A phenylalanine on one strand of the bacterial ATP synthase epsilon chain marks this target site, along with a nearby leucine, a loop proline and several glutamates. The binder is a helical miniprotein of 71 residues.

Target sequence: MVTQFNFELVSPEEKLISESAFQVTIPGQEGDVGVRAGHMSLVISMRPGVVTIQREENSVAEKIFIAGGFADIGQDHVTVLAEEAIPVANLSREKLEAELRDLEDDIKMADNDADIARIQNKKALVGVMLLSLAA

Starting binder: SPEEREREFLRRAVEAAPGVGDRRTALEPLRRQAARVFPEEDVDAVFAGVDPDDPEDSAEVRRLLRELLRR

This is the structural model for those sequences.
């Protein structure tokens, strides 16, 4: 009975994870997708959110924030192509809250719609990261 | 190199995108990743006039991105 599958998580800058997993949860645009070995083939687009990785049936899941991208899901593998990926354990609430304050100031000084939209999107990503730190 | 890794990531994303059911959500990541690798004017040309719900337009975007990646 096969309970493990190969899991790979890659960003443009590096390969963060390449190992065996029991279960992962992917933040799909249409909702979260839970994956275990034997899952039907599926490719999904991801929203900003948290990928959870449970390496063994009785282990605590690791959490990785991702900004978006694709997940390629098959019977014996999952590959996450993450546009940006940061382990939740590496996030700092203090730094994120300071970044939010800086972004609020940047909006006040912005002088065109493109800059405002860019700053608002970055604020949204920081917000999702802060939520991932909440219990 | 960092540039080669970003090009390889884009290449993988281009090949994954056809499997996504909602074509609108598949093109946004491709545009963002292309902008990391290519000048804004080249990216704008690839995506000009694209209807994300039209499968022929989506296929043309991917074809043009593959051509840029070969250079």
């Amino acid at each position: 009975m096969v309970t493990q599958f190969n899991f790979e998580l890659v960003s443009p800058e590096e390969k963060l994870i390449s190992e065996s997993a029991f279960q992962v949860t992917i933040p799909g645009q249409e909702g979260d997708v839970g994956v275990r070995a034997g899952h039907m083939s599926l490719v999904i687009s991801m929203r900003p959110g948290v990928v959870t990785i449970q390496r063994e049936e009785n282990s605590v899941a690791e959490k990785i924030f991702i900004a978006g991208g694709f997940a390629d899901i098959g019977q014996d593998h999952v590959t996450v192509l993450a546009e940006e990926a940061i382990p939740v354990a590496n996030l700092s609430r203090e730094k994120l809250e300071a970044e939010l304050r800086d972004l609020e100031d940047d909006i006040k000084m912005a002088d065109n719609d493109a800059d405002i939209a860019r700053i608002q999107n970055k604020k949204a990503l920081v917000g999702v990261m802060l939520l991932s730190l909440a219990a | 190199s960092p540039e080669e890794r970003e090009r390889e990531f884009l290449r993988r994303a281009v090949e994954a995108a056809p499997g996504v059911g909602d074509r609108r959500t598949a093109l946004e990541p491709l545009r963002r990743q292309a902008a990391r690798v290519f000048p804004e004017e080249d990216v704008d040309a690839v995506f000009a006039g694209v209807d994300p719900d039209d499968p022929e337009d989506s296929a043309e975007v991917r074809r043009l991105l593959r051509e840029l990646l070969r250079r």

All structures and outcomes here are computed rather than measured, with each effect read from how a prediction model scores the interfaces. Every variant is compared with the parent, the best design so far, and swaps always refer to binder residues.

## Variant 1

Problem: What follows from E6I/G19F, both in helix 1?

Solution: The modelled interaction gets much weaker. Glu6 packs against the target's Pro12, which Ile6 only grazes. Phe19 finds no lasting partner, and its neighbor Val20 loses the target's Val43, Ile44 and Phe70. Replacing a flexible glycine may disturb the adjoining loop. The starting design remains the parent.

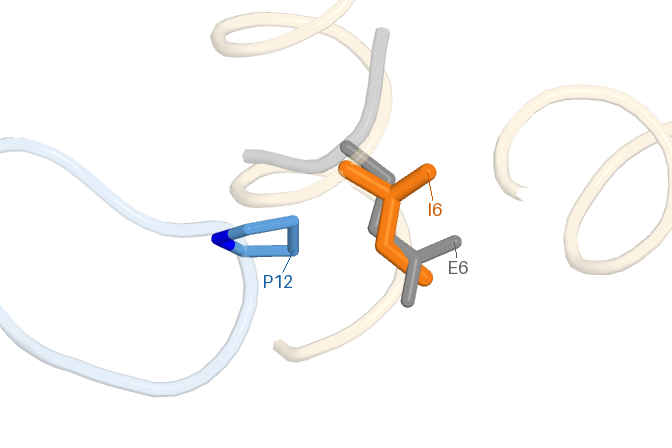
E6I beside the target's Pro12, with the old side chain gray, the new one orange and target residues blue. These views use one predicted model apiece and draw its polar contacts as dashes; a bond that most other predictions lack is treated as absent in the text.

## Variant 2

Problem: How does helix 1 take R5Q/A17I?

Solution: The pair is computed to be highly unfavorable. In the parent, Arg5 hydrogen-bonds to the backbone of the target's Glu13, and Ala17 rests on the target's Phe70. The variant cannot be placed reliably, so its contacts offer no explanation.

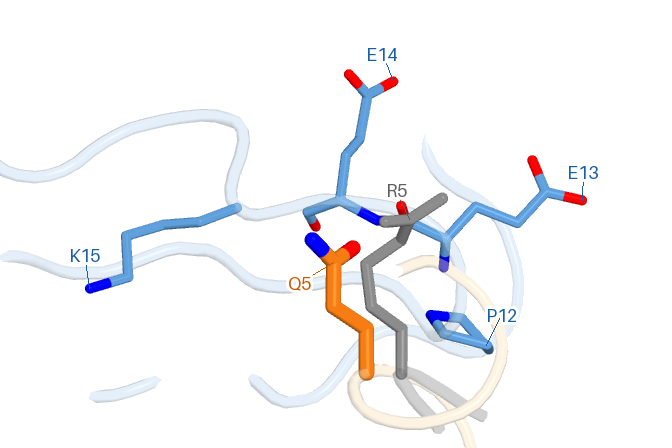
R5Q with target residues Pro12 through Lys15.

## Variant 3

Problem: What happens with R12W/R32Q, one swap in each helix?

Solution: The result is far inferior by the score, with no dependable binding position. The parent's Arg12 and Arg32 form salt bridges to the target's Glu8 and Glu83, respectively. Neutral replacements cannot supply these, a plausible cause.

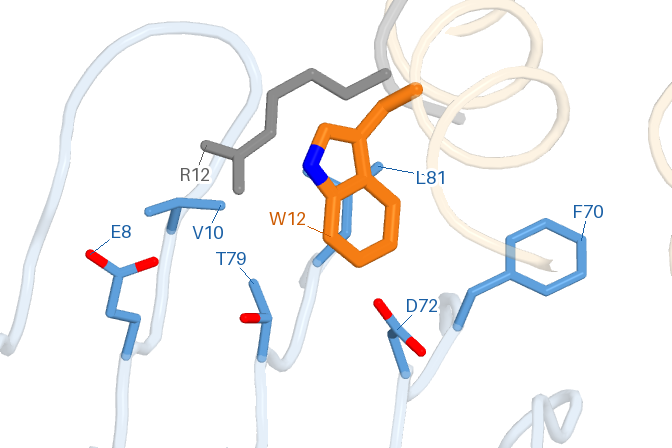
R12W among the target's Glu8, Val10, Asp72 and Leu81.

## Variant 4

Problem: What about D22E in the loop and A26K in helix 2?

Solution: D22E/A26K greatly weakens the modelled interaction. Binder Asp22 has no consistent partner, and Ala26 only brushes the target's Phe70. These sparse contacts do not explain why the variant's placement becomes uncertain.

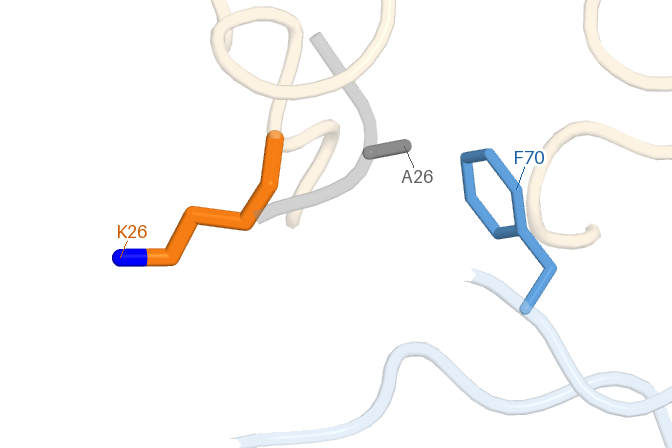
A26K near the target's Phe70, with the variant laid onto the earlier design's pose.

## Variant 5

Problem: How do two amides in helix 1, F9Q/R12N, fare?

Solution: They are computed to be very unfavorable, and the binder sits differently. Phe9 covers the target's Val10, Ser11, Pro12, Leu81 and Ala82, whereas Gln9 merely skims Leu42 through Ile44. Asn12 meets the target's Ser45 instead of Glu8 and Leu81. Losing both ring and charge probably unmoors the helix.

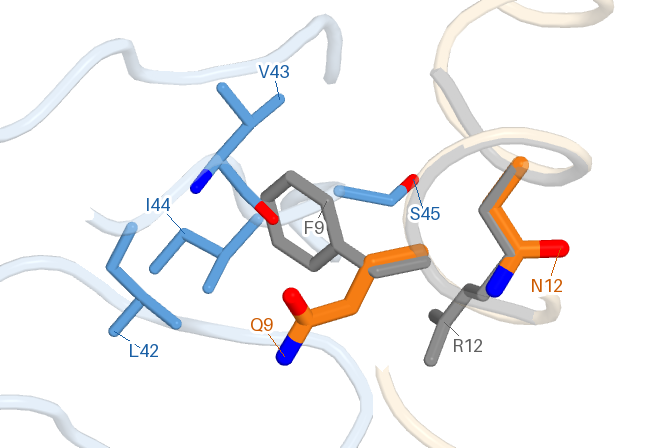
F9Q/R12N by the target's Leu42 through Ser45, with the old binder laid onto the new pose.

## Variant 6

Problem: Where does R5N/A17L in helix 1 lead?

Solution: The modelled interaction gets weaker. Asn5, perhaps too short, loses the hydrogen bond to the target's Glu13 backbone and hardly reaches Pro12 and Glu14. Leu17 fails to keep alanine's contact with the target's Phe70, so a larger hydrophobic group need not pack more.

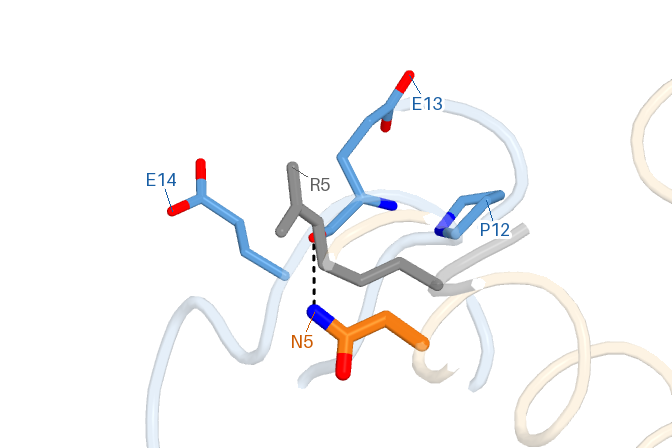
R5N next to the target's Pro12, Glu13 and Glu14.

## Variant 7

Problem: What comes of the adjacent helix 1 swaps R12Q/A13W?

Solution: By the score, this variant is greatly inferior, and its position on the target is unresolved. Gln12 lacks the charge that pairs with the target's Glu8. Tryptophan may also be too bulky where Ala13 meets the target's Phe70.

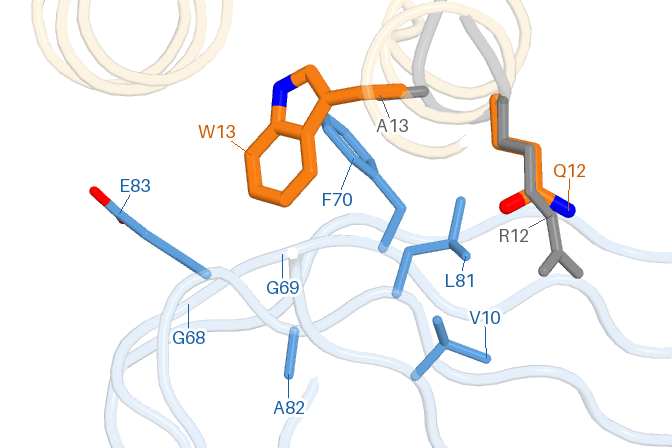
A13W/R12Q near the target's Val10, Phe70 and Leu81.

## Variant 8

Problem: How does E6R/A16I in helix 1 compare?

Solution: The modelled interaction gets stronger. Arg6 retains the target's Pro12 and adds a salt bridge to Glu13, which a glutamate could not form. Ile16 extends alanine's contact with the target's Phe70 to Leu81. Both matched charge and fuller hydrophobic packing may contribute. This variant becomes the parent.

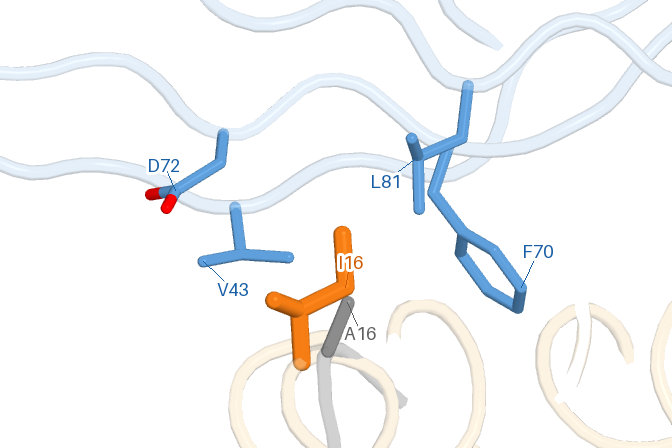
A16I among the target's Val43, Phe70, Asp72 and Leu81.

## Variant 9

Problem: What does R6N/F9L do in helix 1?

Solution: It is computed to be strongly unfavorable. Asn6 keeps the target's Pro12 but drops the Glu13 salt bridge. Leu9 holds the target's Val10, Pro12 and Leu81 while missing Ser11 and Ala82, suggesting a poorer fit than a flat ring. Binder Arg5 and Arg36 also lose their bonds to Glu13.

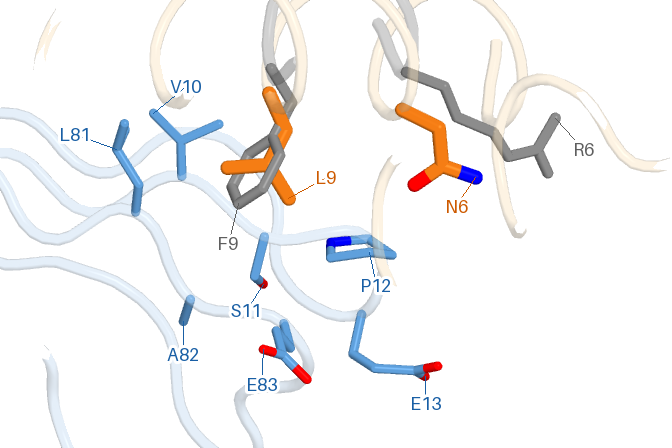
F9L/R6N with the target's Val10 through Glu13 and Leu81 through Glu83.

## Variant 10

Problem: And if R6N comes with a helix 2 swap, as R6N/R32M?

Solution: The modelled interaction becomes far weaker, and no trustworthy arrangement emerges. Neither replacement can form the parent's salt bridges, from Arg6 to the target's Glu13 and from Arg32 to its Glu83. Methionine offers length without the charge this acidic surface seems to prefer.

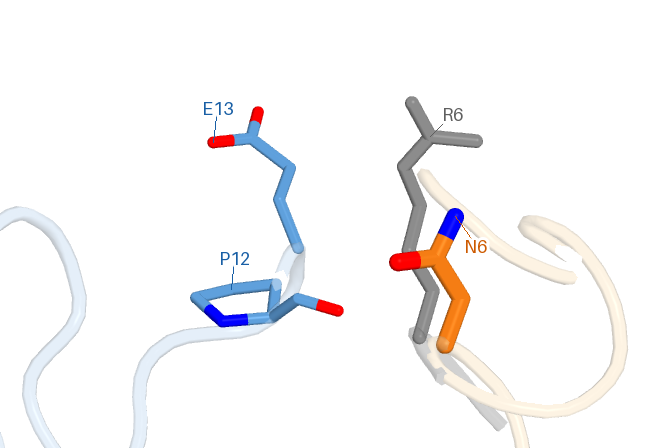
R6N alongside the target's Pro12 and Glu13.

## Variant 11

Problem: How does helix 2 respond to A26V/P29W?

Solution: The score is essentially unchanged. Val26, like alanine, packs on the target's Phe70. Trp29 keeps proline's Phe70 contact, adds the target's Gly69, Leu81 and Glu83, and hydrogen-bonds to Glu83. However, binder Ala13 and Ala17 leave Phe70, so gains and losses may cancel. The parent stays.

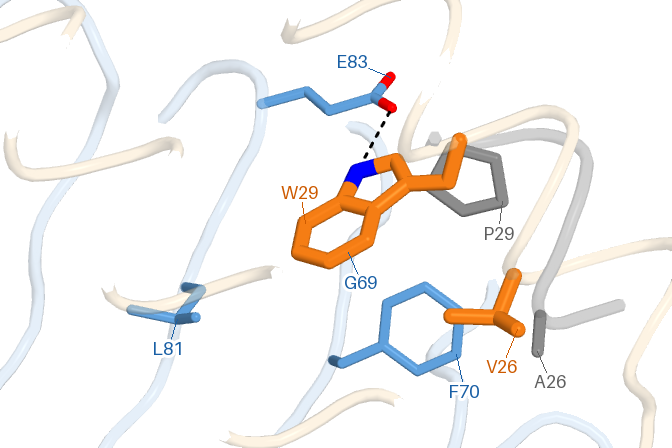
P29W/A26V by the target's Gly69, Phe70, Leu81 and Glu83.

## Variant 12

Problem: What is the effect of F9H/P29S, spanning both helices?

Solution: This variant is superior by the score. His9 preserves ring packing on the target's Val10, Ser11, Pro12 and Leu81, and hydrogen-bonds to the Ala82 backbone. Ser29 stays on the target's Phe70 and hydrogen-bonds to Glu83. Adding polar bonds while retaining packing may outweigh binder Val20's loss of the target's Val43 and Ile44. Both swaps pass into the new parent.

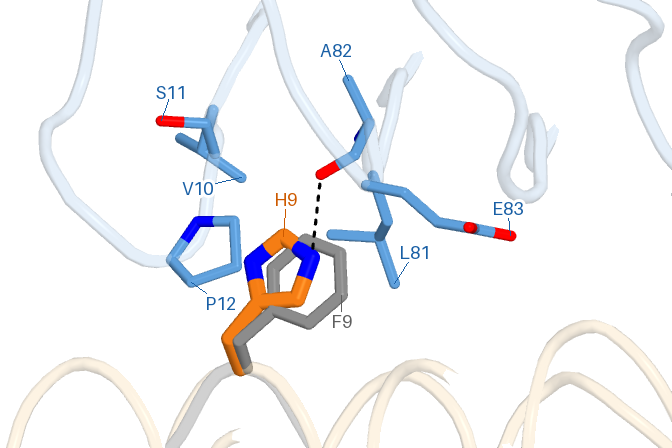
F9H among the target's Val10, Ser11, Pro12, Leu81 and Ala82.

## Variant 13

Problem: Can R12L/I16R move an arginine one turn along helix 1?

Solution: The move is computed to be very unfavorable. Leu12 keeps the target's Leu81 but forfeits the Glu8 salt bridge. Arg16 pairs with the target's Asp72 and retains Leu81, yet gives up isoleucine's Val43 and Phe70 contacts. The new bridge apparently cannot repay these losses.

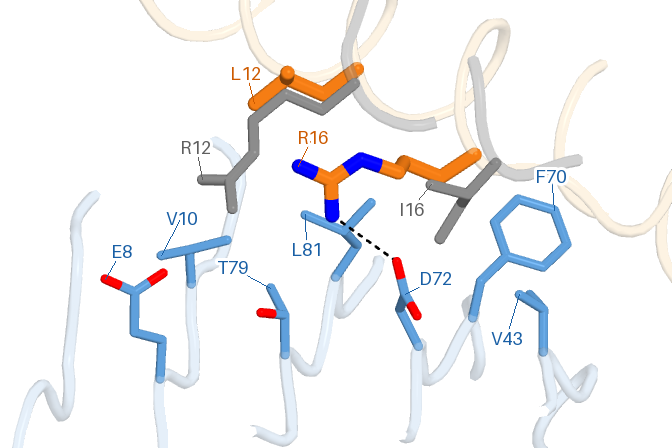
I16R/R12L near the target's Glu8, Phe70, Asp72 and Leu81.

## Variant 14

Problem: What results from I16T/R32Q, one swap per helix?

Solution: The modelled interaction weakens. Smaller, more polar Thr16 holds the target's Phe70 but loses Val43 and Leu81. Gln32 still lies against the target's Glu83, without the salt bridge. Either loss could account for the decline.

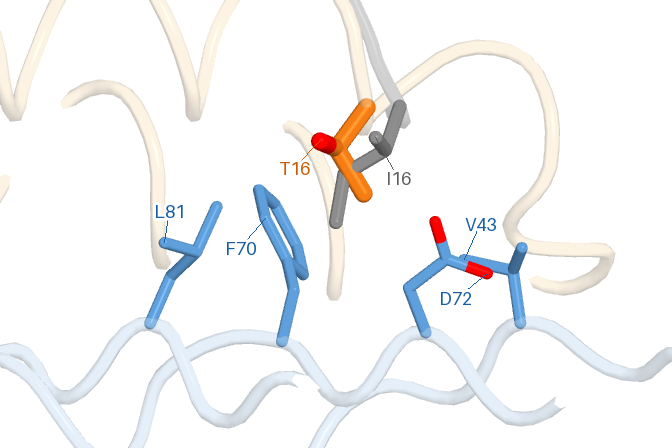
I16T with the target's Val43, Phe70, Asp72 and Leu81.

## Variant 15

Problem: How do the larger helix 1 residues of H9Y/A13L perform?

Solution: They prove inferior by the score. Tyr9 covers much the same patch as histidine, but hydrogen-bonds to the backbone of the target's Leu81 instead of Ala82. Leu13 adds Leu81 to alanine's Phe70 contact. The bulk may nudge the helix, since binder Arg5 loses packing on the target's Pro12 and Glu13, and Ile16 loses Val43.

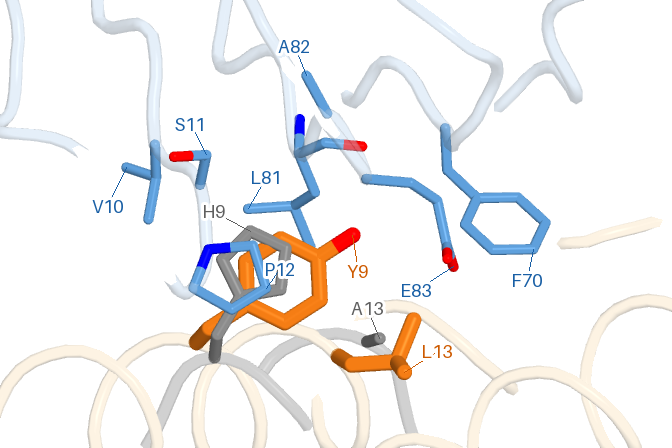
H9Y/A13L around the target's Pro12, Phe70, Leu81 and Ala82.

## Variant 16

Problem: What does R5M/R12Y mean for helix 1?

Solution: The pair is computed to be unfavorable. Met5 packs on the target's Glu13 and Glu14 but loses Pro12 and the backbone hydrogen bond. Tyr12 trades the salt bridge with the target's Glu8 for a hydrogen bond to Asp72, while packing on Thr79 and Leu81. These neutral contacts seem not to replace the arginines.

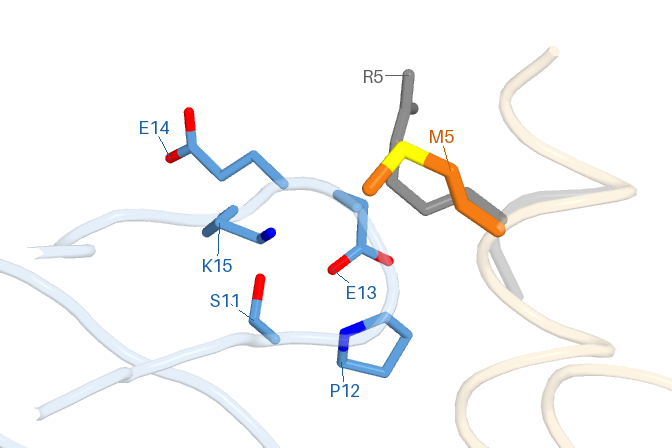
R5M beside target residues Ser11 through Lys15.

## Variant 17

Problem: How does R5L/A26F, across the two helices, turn out?

Solution: The modelled interaction gets much weaker. Leu5 cannot hydrogen-bond through its side chain and only skims the target's Pro12 through Glu14. Phe26 keeps alanine's contact with the target's Phe70, but may crowd it: binder Ala13 and Ala17 lose that ring, and Ile16 loses the target's Leu81.

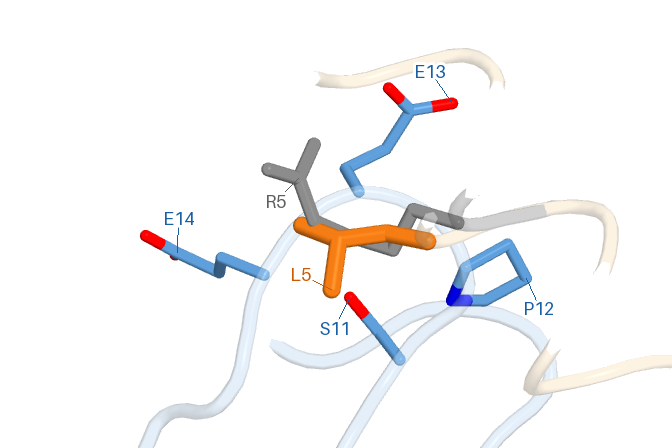
R5L next to the target's Ser11, Pro12, Glu13 and Glu14.

## What the predictions favor

The best design is variant 12, carrying E6R/F9H/A16I/P29S. It is far superior to the start by the score, and its interface is confidently predicted.

Final binder: SPEERRREHLRRAVEIAPGVGDRRTALESLRRQAARVFPEEDVDAVFAGVDPDDPEDSAEVRRLLRELLRR

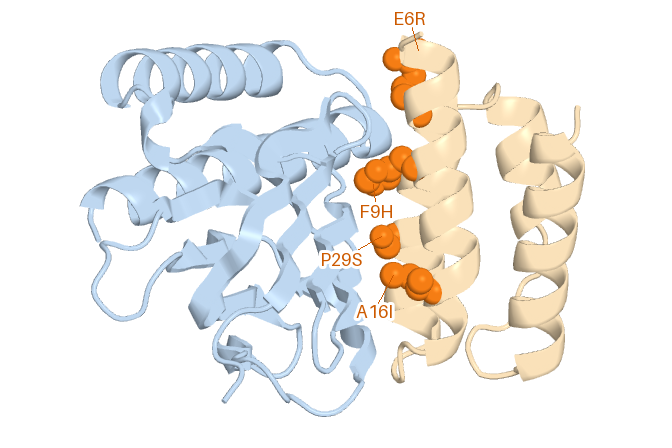
The final complex, with the target pale blue, the binder pale orange and side chains that differ from the start as orange spheres.

Because all swaps come in pairs, individual preferences remain inferences. The predictions favor arginines facing the target's glutamates: binder Arg12 with Glu8, Arg32 with Glu83, Arg6 and Arg36 with Glu13, and Arg5 with the Glu13 backbone. Every variant that replaces an arginine at 5, 6, 12 or 32 scores lower.

Binder position 9 suits a compact ring over the target's Val10, Pro12 and Leu81, with histidine also bonding to the Ala82 backbone. Around the target's Phe70, the predictions favor hydrophobic Ile16, small Ala13 and Ala17, and Ser29, which hydrogen-bonds to Glu83.

They argue against neutralizing those arginines, putting polar or charged residues at binder position 16, and enlarging 13 or 17. Even Trp29, with its broader reach, comes with no net predicted gain, as other binder residues lose their hold on Phe70.